Engineer: The target is a transposase IS200-like domain-containing protein: MANTYTQIYLQVIFAVKGRDNLISSTWKEELYKYITGIVTNKNQKLIAINGMPNHVHLLVGLKPDIALSDLIRDVKANSSKCINDKQWVMGKFEWQPGFGGFSYSHSQLDIIIKYIRNQEKHHKTKSFREEYLEFMKRYAIDYKTEYLFEEV
The starting minibinder is: MSEEDKEIKQQLKEILEIMRKNGAKNERREKLLNLLEEVYEDSEGESGDALLSKFYYIVVGYITGSEELGMKHLNEKHKKVLREVFKIKN

The predicted pose of the binder on its target:
Amino acid sequence: MANTYTQIYLQVIFAVKGRDNLISSTWKEELYKYITGIVTNKNQKLIAINGMPNHVHLLVGLKPDIALSDLIRDVKANSSKCINDKQWVMGKFEWQPGFGGFSYSHSQLDIIIKYIRNQEKHHKTKSFREEYLEFMKRYAIDYKTEYLFEEV
Amino acid sequence: MSEEDKEIKQQLKEILEIMRKNGAKNERREKLLNLLEEVYEDSEGESGDALLSKFYYIVVGYITGSEELGMKHLNEKHKKVLREVFKIKN
């Protein structure tokens, strides 16, 4: 059954190809700004972005005028080109084909936003242990609804 | 085992219990949960951080479609199971 809201709220996760921790703290914020610009230029709302050296996650307010897979394809294509043009990594940077998307009811949205904002607030001092545990707790709650795209 | 290791392992056990209570709605999710449970049961002698890293990367690998990331910290026994998870069509 179609969602009755005018916007759909989705957490989207995609990863660096392979197992390398390529996204450096020295340029990740510039990357996040670039990704925000791509989403905004497509007239969609990027509510939050965060990540680890080997993956990113986005909280997106998606309007019905674009398919999620088309948006993420554009985000991946343009951001990987940006990373390579700026030579932020040695060799070629690639995103892993595929991404996971998780939709939220309106009632769940406040909880997810608080969680993401709390993570951002403490990012500089938070250990990887704390970040991994918080993600696992969030995933355990959100495991019920997922969309896995293998070819984007 | 340190106090932090015990606390981390207890939190991971609670996470597994929540996931099992919520249930697996399809075969792929069921195999993922079975893998996480097996990794937990095989964790004697591992630090809490090592076990947490395994859990984290299995889930991120599953979500993103990255076999390499999912297998990053796994032994061959657990890698075999994760490969079977990836064979199940979405």
How does it sit?

Analyst: All structures and binding outcomes here are computed, not measured. The binder's helix 3 lies across the target's strands and the helix carrying target Tyr132 and Phe135. Helix 1 follows target Arg129 to Ala140, helix 2 reaches target Glu146 and Glu150, and helix 4 meets target loops.

Engineer: Y56L replaces a helix 3 tyrosine that hydrogen-bonds to target His55 and rests against it, Tyr132 and Phe135. Which binds more tightly, mutant or starting design?

Analyst: The starting design, by a wide predicted margin. The mutant has no reliable placement, perhaps because it lacks both ring and hydroxyl.

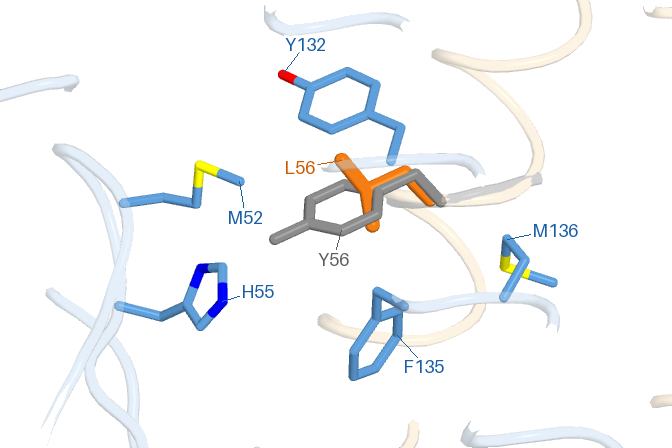
Y56L overlaid on the earlier pose, with the old side chain gray, the new orange, and target His55, Tyr132 and Phe135 blue. The close-ups each come from a single predicted structure, whose polar contacts are dashed; some don't hold up in repeat predictions, and the text doesn't count them.

Engineer: E4M removes a helix 1 salt bridge to target Arg129. What happens to the bound state?

Analyst: Its predicted stability is about the same. Methionine lies against Arg129 instead, so this charge pair seems dispensable.

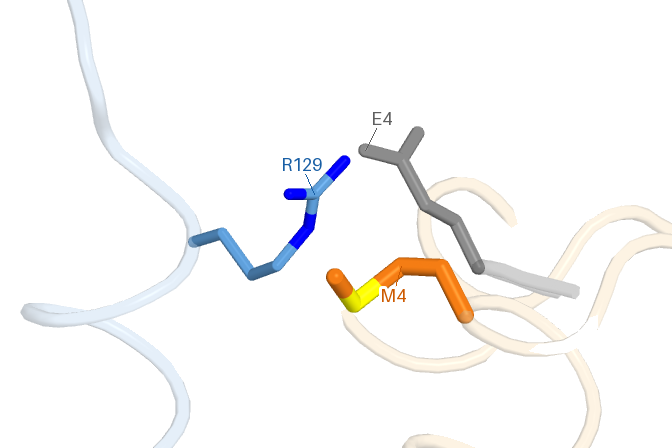
E4M beside target Arg129.

Engineer: T64M changes a helix 3 threonine nestled against target Ile13, Phe14 and Ala15. What does it do to affinity?

Analyst: It sharply lowers predicted affinity. No convincing complex emerges; methionine is probably too long for this spot against the strand.

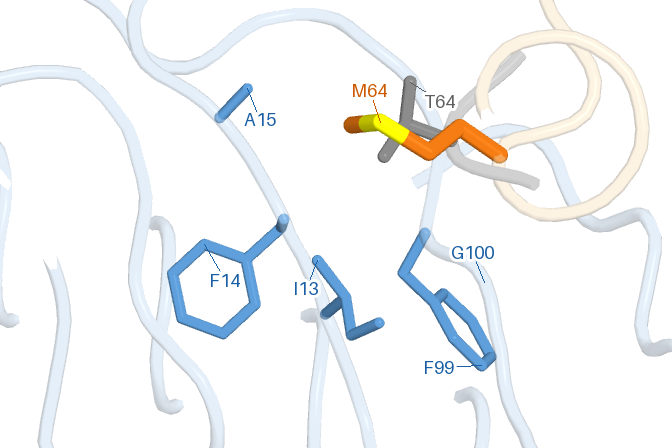
T64M with target Ile13, Phe14 and Ala15.

Engineer: Y56S swaps the tyrosine touching target His55, Tyr132 and Phe135 for serine. Which way does it push binding?

Analyst: Far downward in the prediction, leaving the pose uncertain. Serine has a hydroxyl, but presumably cannot reach His55 or fill the ring's space.

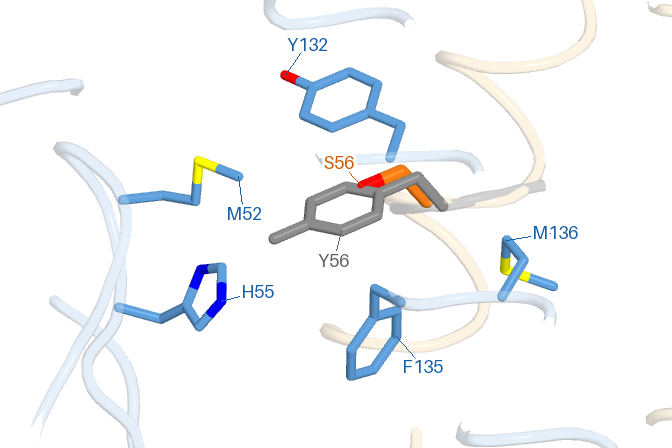
Y56S overlaid on the earlier pose, with target His55, Tyr132 and Phe135.

Engineer: L52P replaces a helix 3 leucine contacting target Arg129, Tyr132 and Leu133. Does the mutant or the incumbent bind more tightly?

Analyst: Neither; their predictions look equivalent, so the starting design stays. Proline keeps the first two contacts, while binder Tyr57 stops packing against Tyr132. Binder Ile8 and Leu12 now cover Leu133, and binder Asp5 pairs with Arg129, which may compensate.

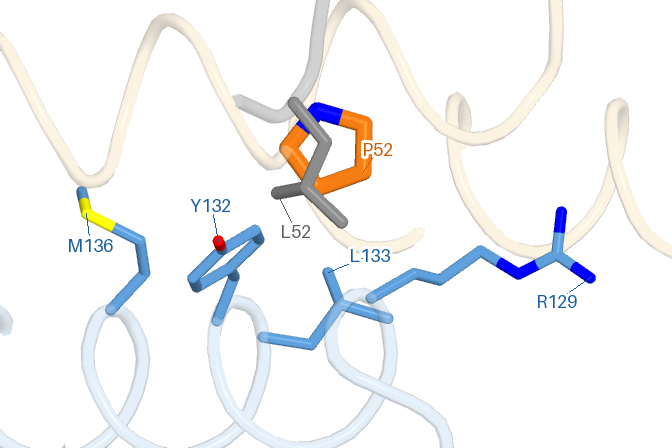
L52P with target Arg129, Tyr132 and Leu133.

Engineer: R29E reverses the charge of a helix 2 arginine that leans on target Tyr143 and pairs with Glu146. How is the bound state affected?

Analyst: As modelled, it is essentially unaltered. Glutamate sits near the like-charged Glu146, which also loses its hydrogen bond from binder Tyr62. The contacts don't explain this tolerance.

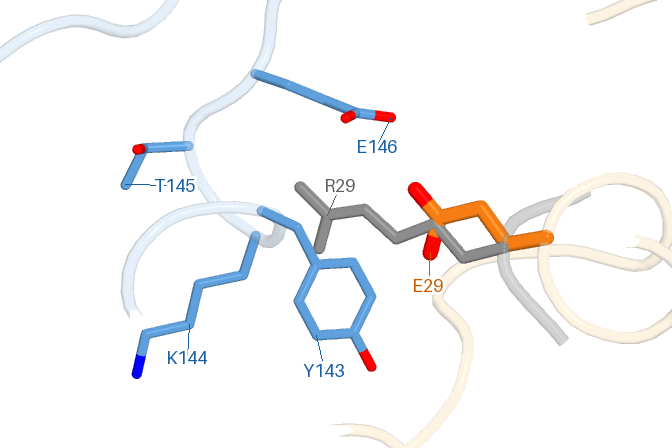
R29E with target Tyr143 and Glu146.

Engineer: I18K replaces a helix 1 isoleucine resting on target Ala140. Tell me what it does to affinity.

Analyst: It greatly raises predicted affinity, and this mutant becomes the incumbent. Lysine only grazes target Ala140 and Ile141. Binder Asn22 trades its hydrogen bond to Ala140's backbone for packing against target Tyr143, and binder Gly23's backbone bonds to Tyr143, though binder Tyr62 loses its bond to target Glu146. The benefit may come from this rearrangement around the end of helix 1.

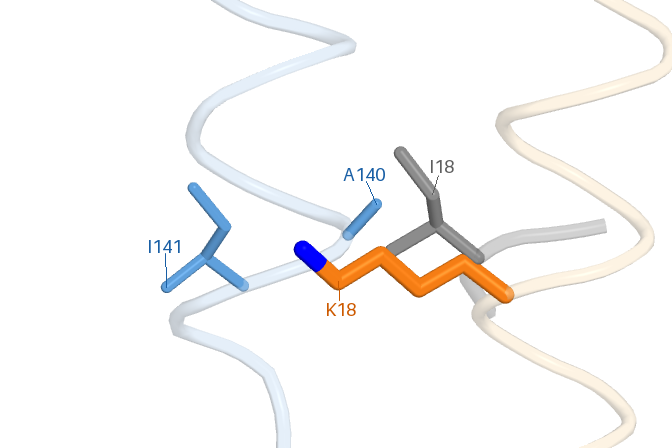
I18K with target Ala140 and Ile141.

Engineer: Y56F removes a hydroxyl that now hydrogen-bonds to target His55 and His57. In which direction does binding move?

Analyst: Steeply downward, by prediction. The ring still meets target His55, Tyr132 and Phe135, but both hydrogen bonds vanish, and binder Arg28, Tyr57 and Gly65 lose contacts too. Together with leucine and serine, this suggests the site needs a hydroxyl held out by a ring.

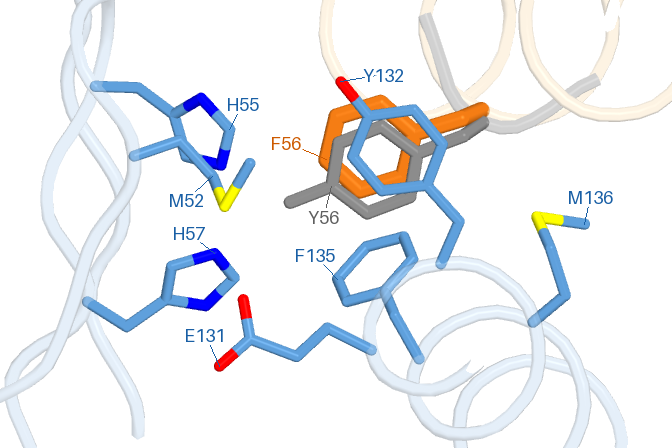
Y56F with target His55, His57, Tyr132 and Phe135.

Engineer: S66D changes a serine touching target Gln96, in the loop after helix 3. Which binds more tightly, mutant or incumbent?

Analyst: The prediction strongly favors the incumbent. The mutant finds no dependable pose; a larger, charged side chain may fit this short turn poorly.

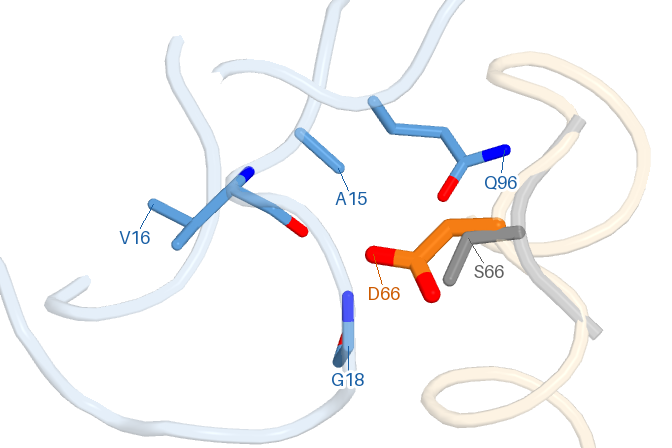
S66D overlaid on the earlier pose, with target Ala15, Gly18 and Gln96.

Engineer: L69F enlarges a helix 4 leucine lying against target Asn54. How would you characterise its impact on the bound state?

Analyst: The modelled complex is heavily destabilised, and its geometry is unclear. A rigid ring may crowd the target's loops.

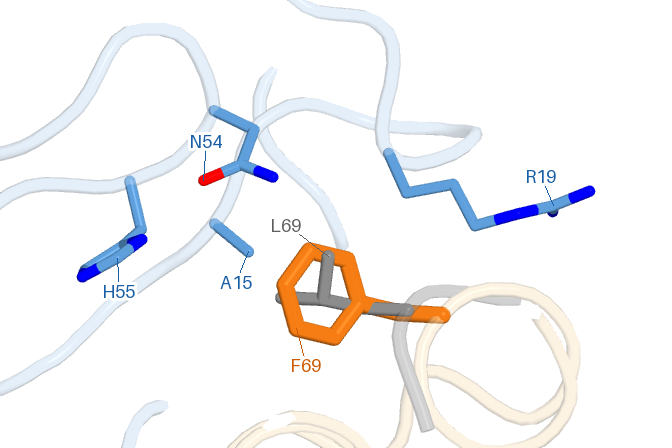
L69F with target Arg19, Asn54 and His55.

Engineer: V60I extends a helix 3 valine touching target His55 and Phe135. What happens to affinity?

Analyst: Predicted affinity rises, so V60I joins I18K in the incumbent. Isoleucine keeps both contacts, and binder Leu69 now reaches target Arg19. The extra carbon plausibly fills this largely hydrophobic patch more snugly.

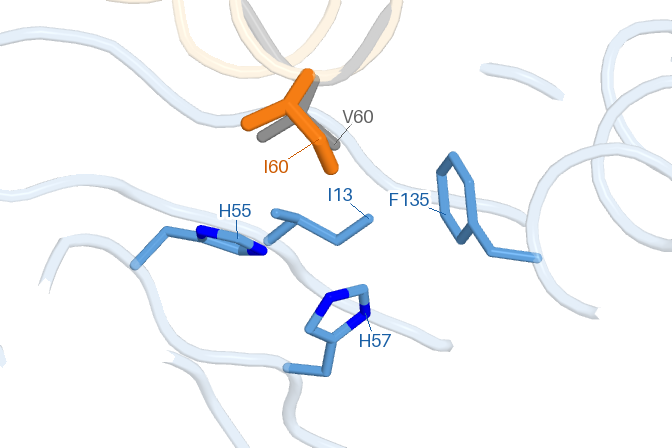
V60I with target Ile13, His55 and Phe135.

Engineer: E68V replaces a helix 4 glutamate resting against target Gly18. Where does that push binding?

Analyst: Predicted binding falls a long way, with no trustworthy pose. Valine may suit the helix poorly, and it removes a negative charge near target Arg19.

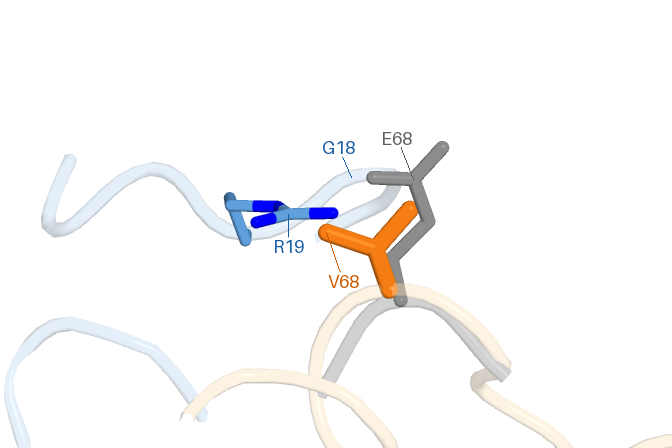
E68V overlaid on the earlier pose, with target Gly18 and Arg19.

Engineer: L69R changes the leucine now contacting target Arg19 and Asn54. Compared with the incumbent, which holds on more tightly?

Analyst: The incumbent is predicted to, by far. The mutant cannot be placed reliably. Repulsion from Arg19 may contribute, but the phenylalanine result suggests size matters too.

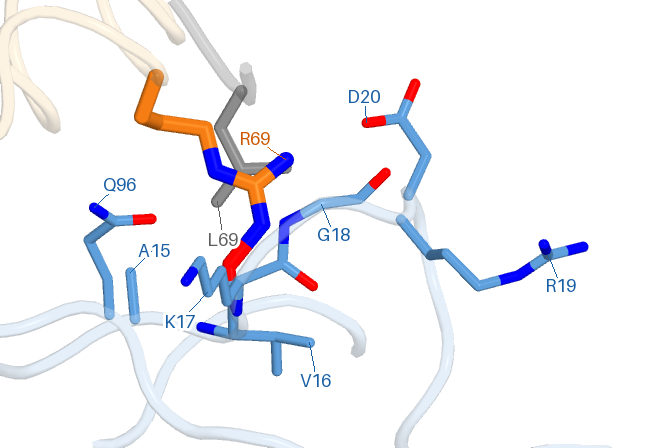
L69R with target Lys17, Arg19 and Asp20.

Engineer: Y56F now comes with binder Ile60 present, where the tyrosine bonds to target His55 and packs against it, Tyr132 and Phe135. How does the bound state respond?

Analyst: It is strongly destabilised in the prediction, this time without a settled pose. The larger neighbour apparently cannot make up for the hydroxyl.

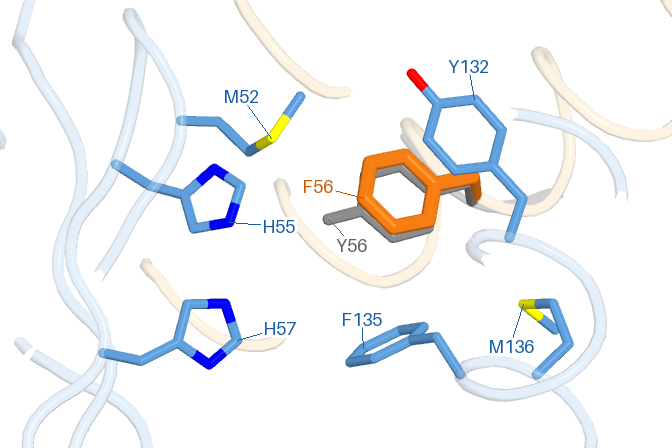
Y56F with target His55, His57, Tyr132 and Phe135.

Engineer: R29P replaces the arginine that pairs with target Glu146, touches Tyr143 and now hydrogen-bonds to Tyr143's backbone. What does it do to affinity?

Analyst: It lowers computed affinity. Proline loses those interactions and merely brushes Glu146. Binder Tyr62 and Glu68 gain hydrogen bonds, while binder Asn22 and Leu69 lose some packing. Losing the backbone bond, or straining helix 2, could be responsible.

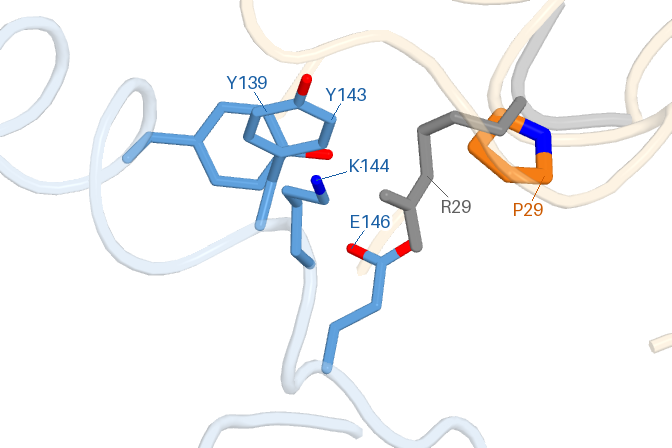
R29P with target Tyr143 and Glu146.

Engineer: R29Q puts glutamine in place of that same arginine, held by target Tyr143 and Glu146. Which way does binding go?

Analyst: Upward, as predicted, and the mutation is kept. Glutamine preserves both Tyr143 interactions and hydrogen-bonds to Glu146. Binder Lys25 gains packing and a backbone bond with Glu146, and binder Tyr56 bonds to target His57 again, though binder Asn22 stops packing against target Lys144. Given glutamate's indifferent result on the starting design, hydrogen bonding seems to matter more here than positive charge.

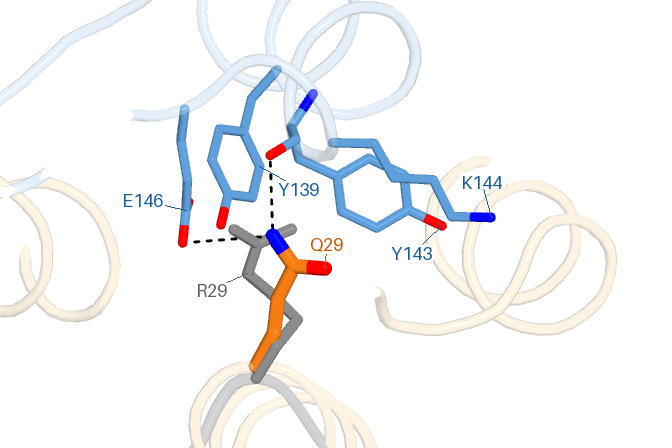
R29Q with target Tyr143, Lys144 and Glu146.

Engineer: Which design comes out best?

Analyst: The one carrying I18K, V60I and R29Q, with a confidently modelled interface and far better predicted binding than the start: MSEEDKEIKQQLKEILEKMRKNGAKNERQEKLLNLLEEVYEDSEGESGDALLSKFYYIVIGYITGSEELGMKHLNEKHKKVLREVFKIKN

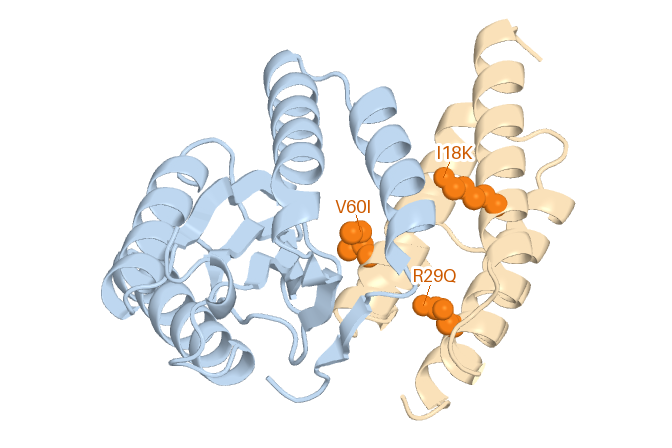
The final complex, with the target pale blue, the binder pale orange, and I18K, R29Q and V60I as orange spheres.

Engineer: What does this target want from a binder?

Analyst: The predictions favor a closely fitted helix 3, with tyrosine at 56 offering ring and hydroxyl to the target's histidines and aromatics, isoleucine at 60, and compact threonine at 64. Against the target's loops, they favor keeping binder Ser66, Glu68 and Leu69. Along target Ala140 to Glu146, they prefer polar side chains: lysine at binder position 18 and glutamine at 29. Binder positions 4 and 52 tolerate the mutations tried.

They disfavor replacing binder Tyr56, adding bulk at 64 or 69, and putting aspartate at 66, valine at 68 or proline at 29.